Client: This site poses a mixed chemical problem: greasy side chains lie right beside a cluster of positive charge, so a binder has to satisfy both at once. The target is a BrnT family toxin from an unclassified Martelella, and the starting binder is a nanobody of 114 residues.

Target sequence: MKFEWDRAKSQRNQEKHGISFEDACRIFEGPVLTKRDDRFDYGEARFTSIGSIENLLIIVVVHTDRNGRTRLISARRANRRERALFNDAIKRKT

Starting nanobody: QVQLVETGGGLVQPGGSLRLSCTASGFTISYYSMTWYRQAPGKQRELVAVISRDGDFTNYTDSVRGRFTISRDNTKNMVYLQMNSLKPEDTAVYYCNVFMDDSWGQGTQVTVSS

In silico complex, binder last:
């Protein structure tokens, strides 16, 4: 999977949310659950994906997919509800 | 109109099998992770299984692991739940949904009884 993003947006995302797009794209190395966003005609499909970095930080990434590349738009930490849904779906309970 | 319709439920004896189908219309499931949930009378709806949009990741709640198999056919716009070795505890209405969505269809009733 190949990634792209606006460097200034990655810097602003790091300042606002503590997450660079360099780090955010790592969620795609493991289990990722995805929902398409159809609220607007953005000229291209927009997606929300939830995944984790190193099985520790659960984040939500907004992205588009075009021409074989995944363009990152924003990234933030998952809220309590999102973490619960992700953990329920991904983690095995003992 | 966006719609998910669950079919394949029924009455079955303990140890039996059923295959549930989920047919999507009005949108394509190829862009979505998909789930099966179930709700028994008087209980909260619970996650049963999940499958990633490409089908390369699946997971299950512990009580069904090894007995149930989620699968998808994106070309037919369908999701399936193969249920083997059914137990009375599996009796519930089963729902198919898009991951993280909070609107629900009618579901399909599965009853496991002697």
């Amino acid at each position: 999977m190949k990634f792209e993003w606006d460097r200034a947006k990655s810097q602003r995302n790091q300042e606002k949310h503590g997450i660079s797009f360099e780090d955010a794209c790592r969620i795609f190395e493991g289990p990722v659950l995805t929902k398409r966003d159809d609220r607007f005609d953005y000229g291209e499909a927009r997606f929300t994906s939830i995944g984790s970095i190193e099985n520790l930080l659960i984040i939500v990434v907004v992205h588009t997919d075009r021409n074989g590349r995944t363009r990152l738009i924003s990234a933030r930490r998952a809220n309590r509800r999102e973490r619960a849904l992700f953990n329920d779906a991904i983690k095995r309970k003992t | 109109q966006v719609q998910l319709v669950e079919t394949g439920g029924g009455l079955v004896q303990p140890g039996g099998s059923l295959r549930l189908s989920c047919t999507a219309s009005g949108f394509t499931i190829s862009y979505y992770s998909m789930t099966w949930y179930r709700q028994a009378p008087g209980k909260q709806r619970e996650l049963v299984a999940v499958i990633s949009r490409d089908g390369d990741f699946t997971n299950y709640t512990d009580s069904v692991r090894g007995r149930f198999t989620i699968s998808r056919d994106n070309t037919k716009n369908m999701v399936y739940l193969q249920m083997n070795s059914l137990k009375p505890e599996d009796t519930a209405v089963y729902y198919c949904n898009v991951f993280m969505d909070d609107s629900w269809g009618q579901g399909t009733q599965v009853t496991v009884s002697s």

Consultant: Both chains are numbered sequentially, so the nanobody numbers follow no antibody scheme. Every structure and outcome here is computed, not measured, and real binding is unknown. On the target, Leu33, Ile50, Leu85, Ala89 and Ile90 supply greasy surface, while Lys35, Arg36, Arg92 and Lys93 supply positive charge. The starting nanobody is predicted to meet them mainly through its three CDR loops.

Client: Take the first variant, made on the starting design: Y31L in CDR1, F57Y in CDR2 and F99W in CDR3. How does it fare?

Consultant: Predicted affinity is much lower, and the running best is unchanged. Before the substitutions, the binder's Tyr31 touches the target's Arg36 and Phe47, Phe57 covers Pro31 and Ile90, and Phe99 sits against Leu33, Ile50 and Leu85. Afterwards the model settles on no reliable placement. Trp99 is bulkier than Phe, which may suit this greasy spot poorly, but the three changes can't be separated.

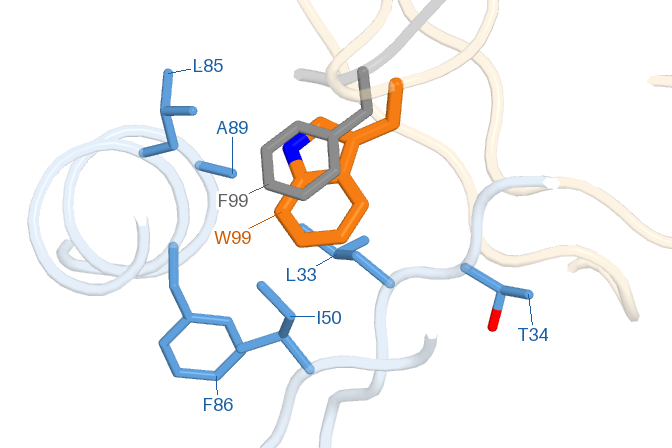
Close-up of F99W, with the old side chain in gray, the new one in orange and the target's Leu33, Thr34, Ile50, Leu85, Phe86 and Ala89 in blue. In every panel, a dashed line is a polar contact in that particular model; the text follows the consensus of the predictions, so the two can differ.

Client: The next variant changes the same three positions of the starting design: Y31H, F57Y and F99Y.

Consultant: This combination is also predicted to be strongly deleterious, so it is dropped. The same three sets of contacts are at stake, and again no dependable pose emerges. Tyr99 would bring a polar hydroxyl to the target's Leu33, Ile50 and Leu85, a plausible cost, though not one this variant isolates.

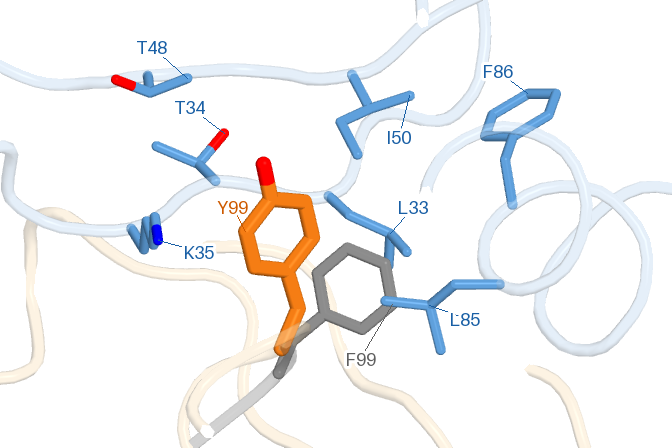
Close-up of F99Y near the target's Leu33, Thr34, Lys35, Thr48, Ile50, Leu85 and Phe86.

Client: What about F57N with F99I, still on the starting design?

Consultant: Much lower predicted affinity again, and the starting design remains the running best. Both residues are aromatic anchors on greasy target surface, and the model can't place the altered binder with confidence. Asn57 is polar where Phe57 had covered Pro31 and Ile90, which probably hurts. How much Ile99 adds is unclear from this pair.

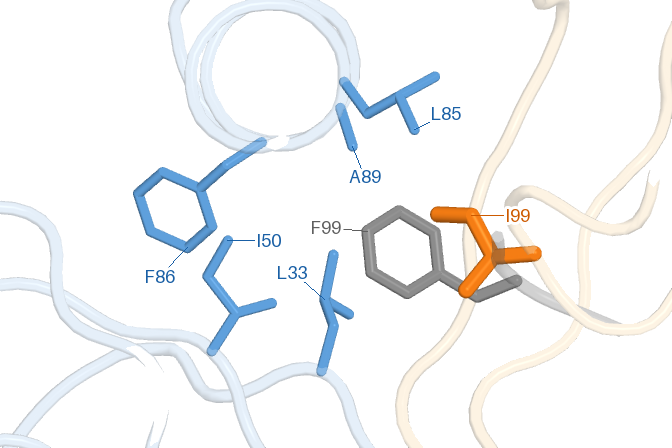
Close-up of F99I, laid onto the earlier design's pose, with the target's Leu33, Ile50, Leu85, Phe86 and Ala89.

Client: Now Y32N in CDR1 and M100G in CDR3, on the same parent.

Consultant: Predicted affinity is higher, and both substitutions carry forward in a new running best. Tyr32 had contacted the target's Lys35 and Arg36 and hydrogen-bonded to Asp38; the smaller Asn32 instead hydrogen-bonds to the backbone of Arg36. Met100 had rested on Glu82, while Gly100 only grazes Arg81 and Leu85. The binder's Val98 also gains contact with Lys35, perhaps because the smaller side chains leave it room. The pair shares the credit.

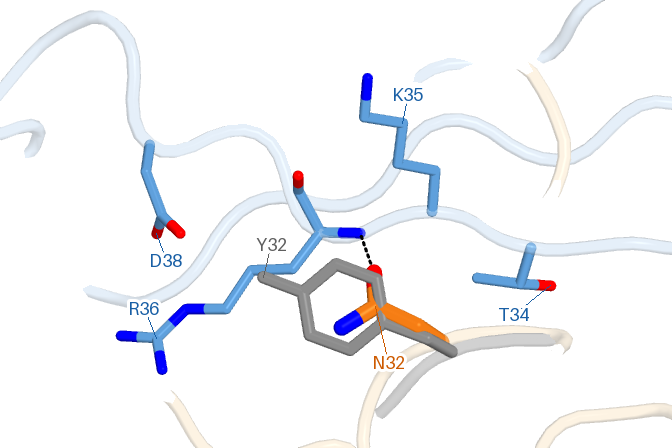
Close-up of Y32N beside the target's Thr34, Lys35, Arg36 and Asp38.

Client: On that new parent, consider two CDR2 substitutions, R53Y and N59K.

Consultant: Together they are predicted to be strongly deleterious, and neither is kept. Arg53 had touched the target's Thr34 and formed a salt bridge with Asp65; Asn59 had hydrogen-bonded to the backbone of Ala89 and Ile90. With both replaced, the predicted placement is unreliable. Lys59 would add positive charge close to the target's own Lys91, Arg92 and Lys93, a likely source of repulsion.

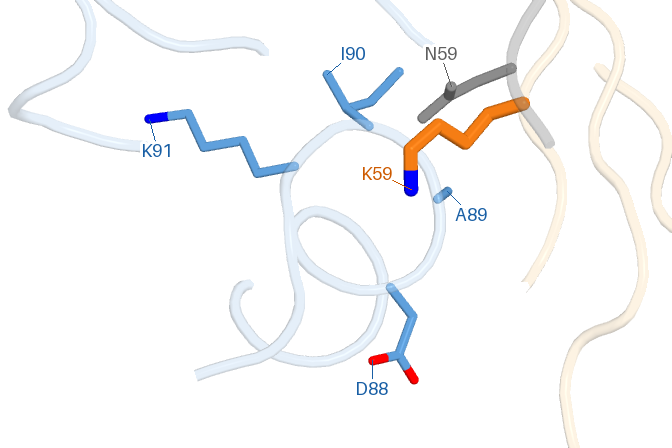
Close-up of N59K near the target's Asp88, Ala89, Ile90 and Lys91.

Client: Next is a single substitution on the running best, F57S in CDR2.

Consultant: Predicted affinity is much lower, and this time one residue accounts for it. Phe57 had lain across the target's Pro31 and Ile90. Ser57 is small and polar, so it probably can't replace that greasy cover, and the model no longer finds a trustworthy pose. Phe57 stays.

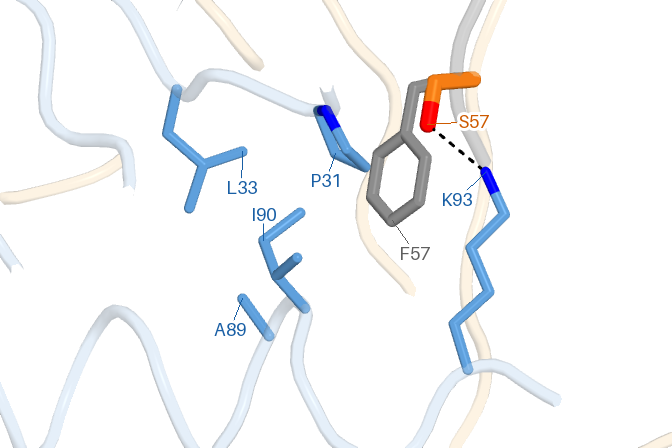
Close-up of F57S near the target's Pro31, Leu33, Ala89, Ile90 and Lys93.

Client: And S33H in CDR1 with D101Q and D102Q in CDR3?

Consultant: The trio is predicted to be strongly deleterious, leaving the running best as it was. Ser33 had touched the target's Leu33 and hydrogen-bonded to Thr34, partly backbone to backbone. Asp101 had paired its charge with Lys35, while Asp102 had come only lightly near Arg81. No confident placement survives. Losing the negative charge at 101 is one likely factor, but His33 and Gln102 arrive with it.

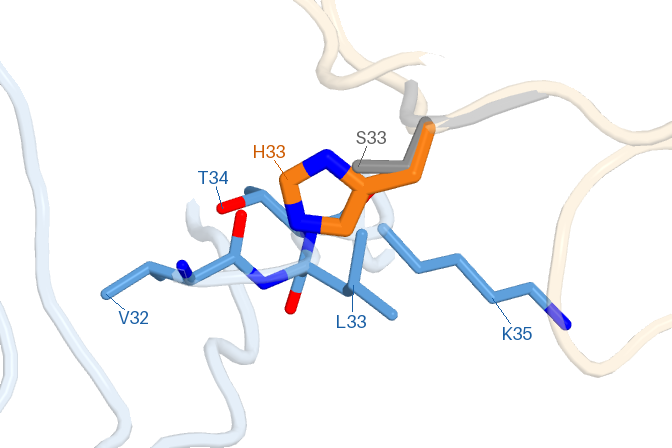
Close-up of S33H, laid onto the earlier design's pose, with the target's Val32, Leu33, Thr34 and Lys35.

Client: Then V50R in CDR2 and V98I in CDR3, on the same running best.

Consultant: Much lower predicted affinity, so both are discarded. Val50 had nestled against the target's Leu33 and Ala89, and Val98 against Lys35; neither contact can be relied on afterwards. Arg50 would put a long, charged side chain where a small greasy one had fitted, the likelier problem of the two, although V98I is not tested alone.

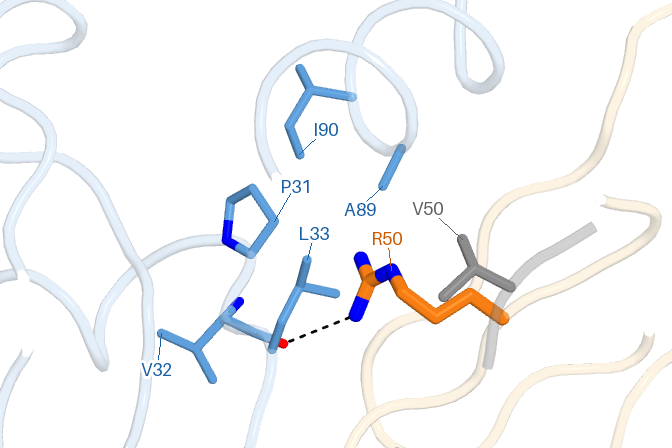
Close-up of V50R near the target's Pro31, Val32, Leu33, Ala89 and Ile90.

Client: Another triple: Y31D in CDR1, with R53D and T58I in CDR2.

Consultant: It is predicted to be beneficial, and all three substitutions join the running best. Asp31 keeps Tyr31's contacts with the target's Arg36 and Phe47 and adds a salt bridge to Arg36. Asp53 still touches Thr34 but gives up the salt bridge that Arg53 had made with Asp65. Residue 58 has no steady target contact either way. The new charge pairing at 31 may help, but the variant doesn't separate the three.

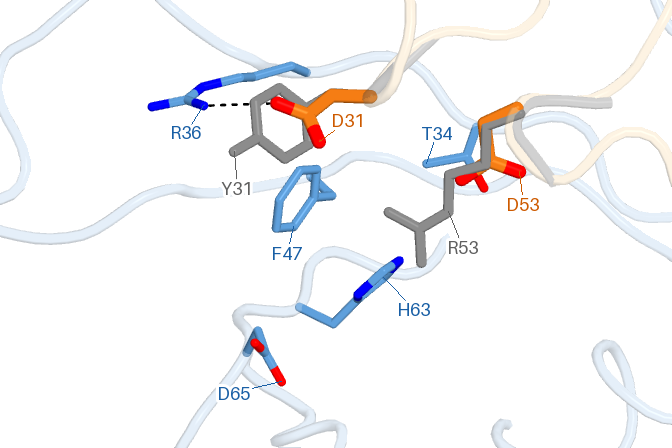
Close-up of Y31D and R53D near the target's Thr34, Arg36, Phe47, His63 and Asp65.

Client: What happens with N32Y, which puts the original CDR1 residue back into this improved background?

Consultant: Predicted affinity is much lower, so Asn32 remains. Its hydrogen bond to the backbone of the target's Arg36 is lost, and no reliable pose takes its place. Tyr is much larger than Asn and may no longer fit beside the altered neighbors. In this background, then, the preference for Asn32 rests on a single substitution.

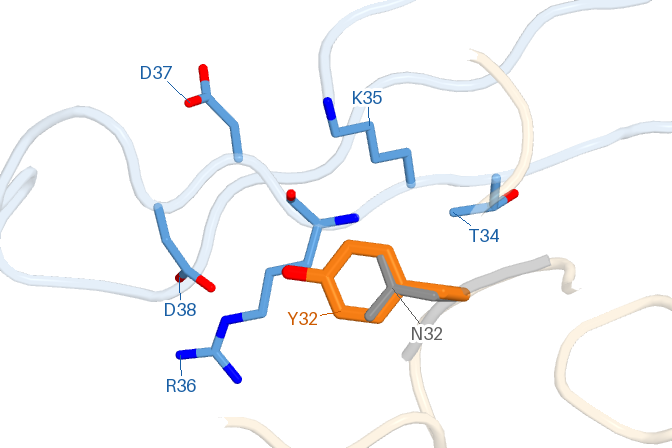
Close-up of N32Y, laid onto the earlier design's pose, with the target's Thr34, Lys35, Arg36, Asp37 and Asp38.

Client: Two neighbors in CDR2 come next, S52F and D53Q.

Consultant: The pair is predicted to be strongly deleterious, despite gaining contacts. Ser52 had only brushed the target's Val32 and Leu33; Phe52 covers Pro31, Val32, Leu33 and Ile90. Gln53 keeps touching Thr34 and adds a hydrogen bond to it, and Asn59 gains contact with Ala89. Yet Val50 and Phe57 both lose Leu33, and Gly100 loses its backbone hydrogen bond to Arg81. The bulky Phe52 probably crowds out better-placed neighbors. The running best is unchanged.

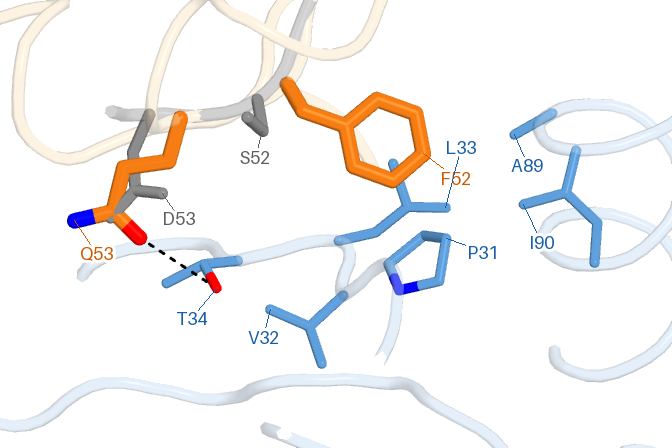
Close-up of S52F and D53Q near the target's Pro31, Val32, Leu33, Thr34, Ala89 and Ile90.

Client: And S52P by itself?

Consultant: Much lower predicted affinity, and Ser52 is retained. Pro52 makes firmer contact with the target's Leu33, but Phe57 shifts toward Gly30 and loses Leu33 and Ile90, while Asn59 loses its hydrogen bond to the backbone of Lys91. As with Phe52, a larger, greasier residue here appears to cost the neighbors more than it earns.

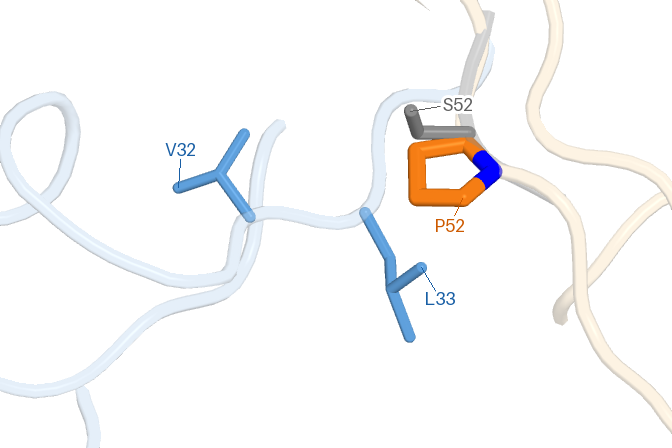
Close-up of S52P near the target's Val32 and Leu33.

Client: F99I was seen earlier alongside another change. How does it do alone, on the running best?

Consultant: Predicted affinity is lower, a plain drop, so Phe99 stays. Ile99 still touches the target's Leu33 and Leu85 but no longer reaches Ile50. Elsewhere, Val50 loses Leu33, Asn59 loses its hydrogen bond to the backbone of Lys91, and the binder's Arg65 comes close to the like-charged Arg92. Ile is greasy but smaller than Phe, so it probably fills the site less well.

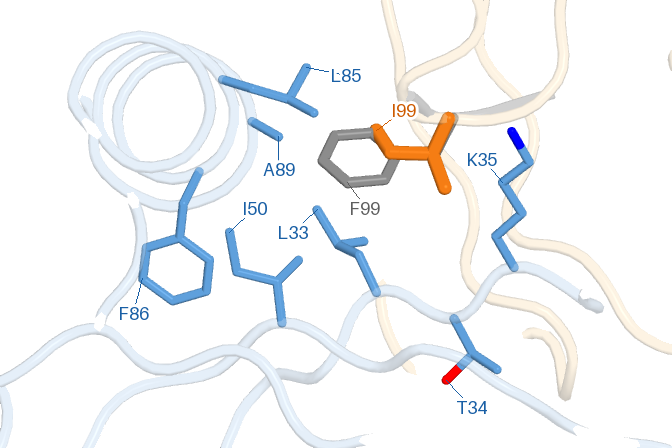
Close-up of F99I near the target's Leu33, Thr34, Lys35, Ile50, Leu85, Phe86 and Ala89.

Client: Next, D54K in CDR2.

Consultant: This one is predicted to be beneficial and becomes part of the running best. Asp54 has no steady contact with the target, and Lys54 merely comes near Met1. That contact is too slight to explain the gain, so the cause stays open.

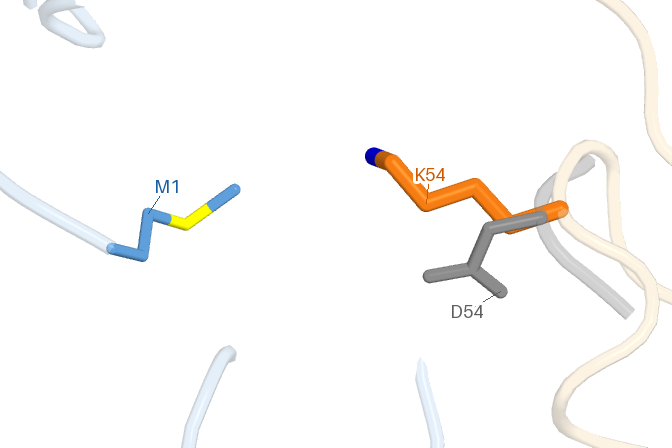
Close-up of D54K near the target's Met1.

Client: With Lys54 in place, try S33R in CDR1 and F57Y in CDR2.

Consultant: Predicted affinity is much lower, and the binder lands in a different pose. Ser33 and Phe57 give up their places around the target's Pro31, Leu33, Thr34 and Ile90. Arg33 now pairs with Glu44 and hydrogen-bonds to the backbone of Tyr42, while Tyr57 hydrogen-bonds to Asp41 and touches Tyr42 and Gly43. Large, charged Arg33 probably can't take Ser33's place, though Tyr57 may contribute. Neither is kept.

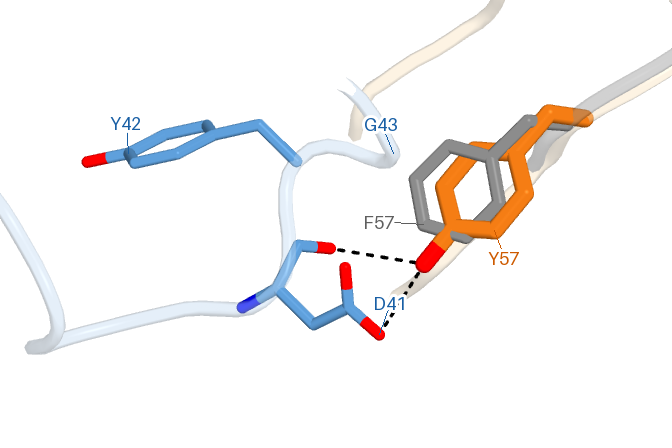
Close-up of F57Y in the new pose, with the old binder laid onto it and the target's Asp41, Tyr42 and Gly43.

Client: A small substitution in CDR3, D102N?

Consultant: It is predicted to be neutral, and the running best keeps Asp102. Both Asp102 and Asn102 come only lightly near the target's Arg81. With so little contact, losing the negative charge here seems to matter little.

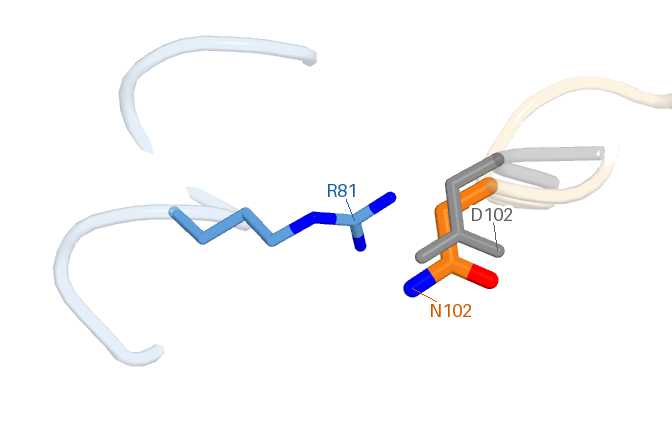
Close-up of D102N near the target's Arg81.

Client: Finally, N32A in CDR1, F57V in CDR2 and D101N in CDR3 together.

Consultant: The combination is predicted to be strongly deleterious, and the running best stands. Ala32 loses the hydrogen bond to the backbone of the target's Arg36. Val57 keeps Pro31 but loses Leu33 and Ile90. Asn101 loses the salt bridge to Lys35. New contacts from Asn59, Arg65 and Phe99 don't make up for this. Each swap removes something useful, so the blame can't be divided.

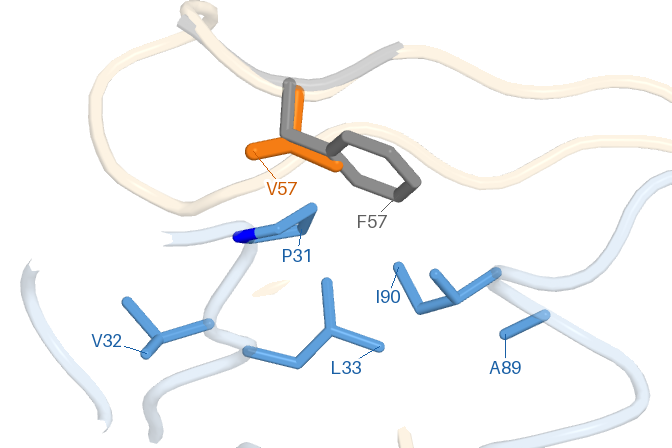
Close-up of F57V near the target's Pro31, Val32, Leu33, Ala89 and Ile90.

Client: So which design is the overall best?

Consultant: The one carrying Y31D, Y32N, R53D, D54K, T58I and M100G. Its predicted affinity is far higher than the starting design's.

Final nanobody: QVQLVETGGGLVQPGGSLRLSCTASGFTISDNSMTWYRQAPGKQRELVAVISDKGDFINYTDSVRGRFTISRDNTKNMVYLQMNSLKPEDTAVYYCNVFGDDSWGQGTQVTVSS

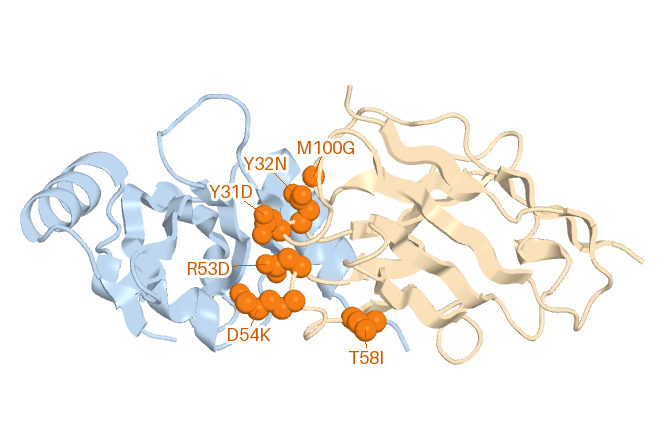
The whole final complex, with the target in pale blue, the binder in pale orange and the side chains that differ from the start as orange spheres.

Client: What does this target want from a binder?

Consultant: The predictions favor a greasy core with polar and negative groups around it. Phe57 and Phe99 carry that core against the target's Pro31, Leu33, Ile50, Leu85 and Ile90. Ser at 57 and Ile at 99 each do worse alone; the Tyr and Trp versions fail only in combinations, so the case against them is weaker. Val50 adds a small greasy contact, and Arg there looks unwise, though it was tested with V98I.

Around the core, the predictions favor Asn32 for its hydrogen bond to the backbone of Arg36, with Tyr clearly worse in the improved background. Asp31 and Asp101 suit the positive Arg36 and Lys35, but neither is isolated. Small Ser33 and polar Asn59 also look worth keeping, on evidence from combinations only. Position 52 favors small Ser: Pro fails alone, and Phe fails alongside D53Q. Lys54 helps for reasons the contacts don't show, and position 102 tolerates Asn.

What to avoid is polar replacements for the greasy anchors, bulk at position 52, and, more tentatively, extra positive charge facing Lys91, Arg92 and Lys93. A new contact is also no guarantee of a better design: Phe52 gains several while its neighbors lose theirs.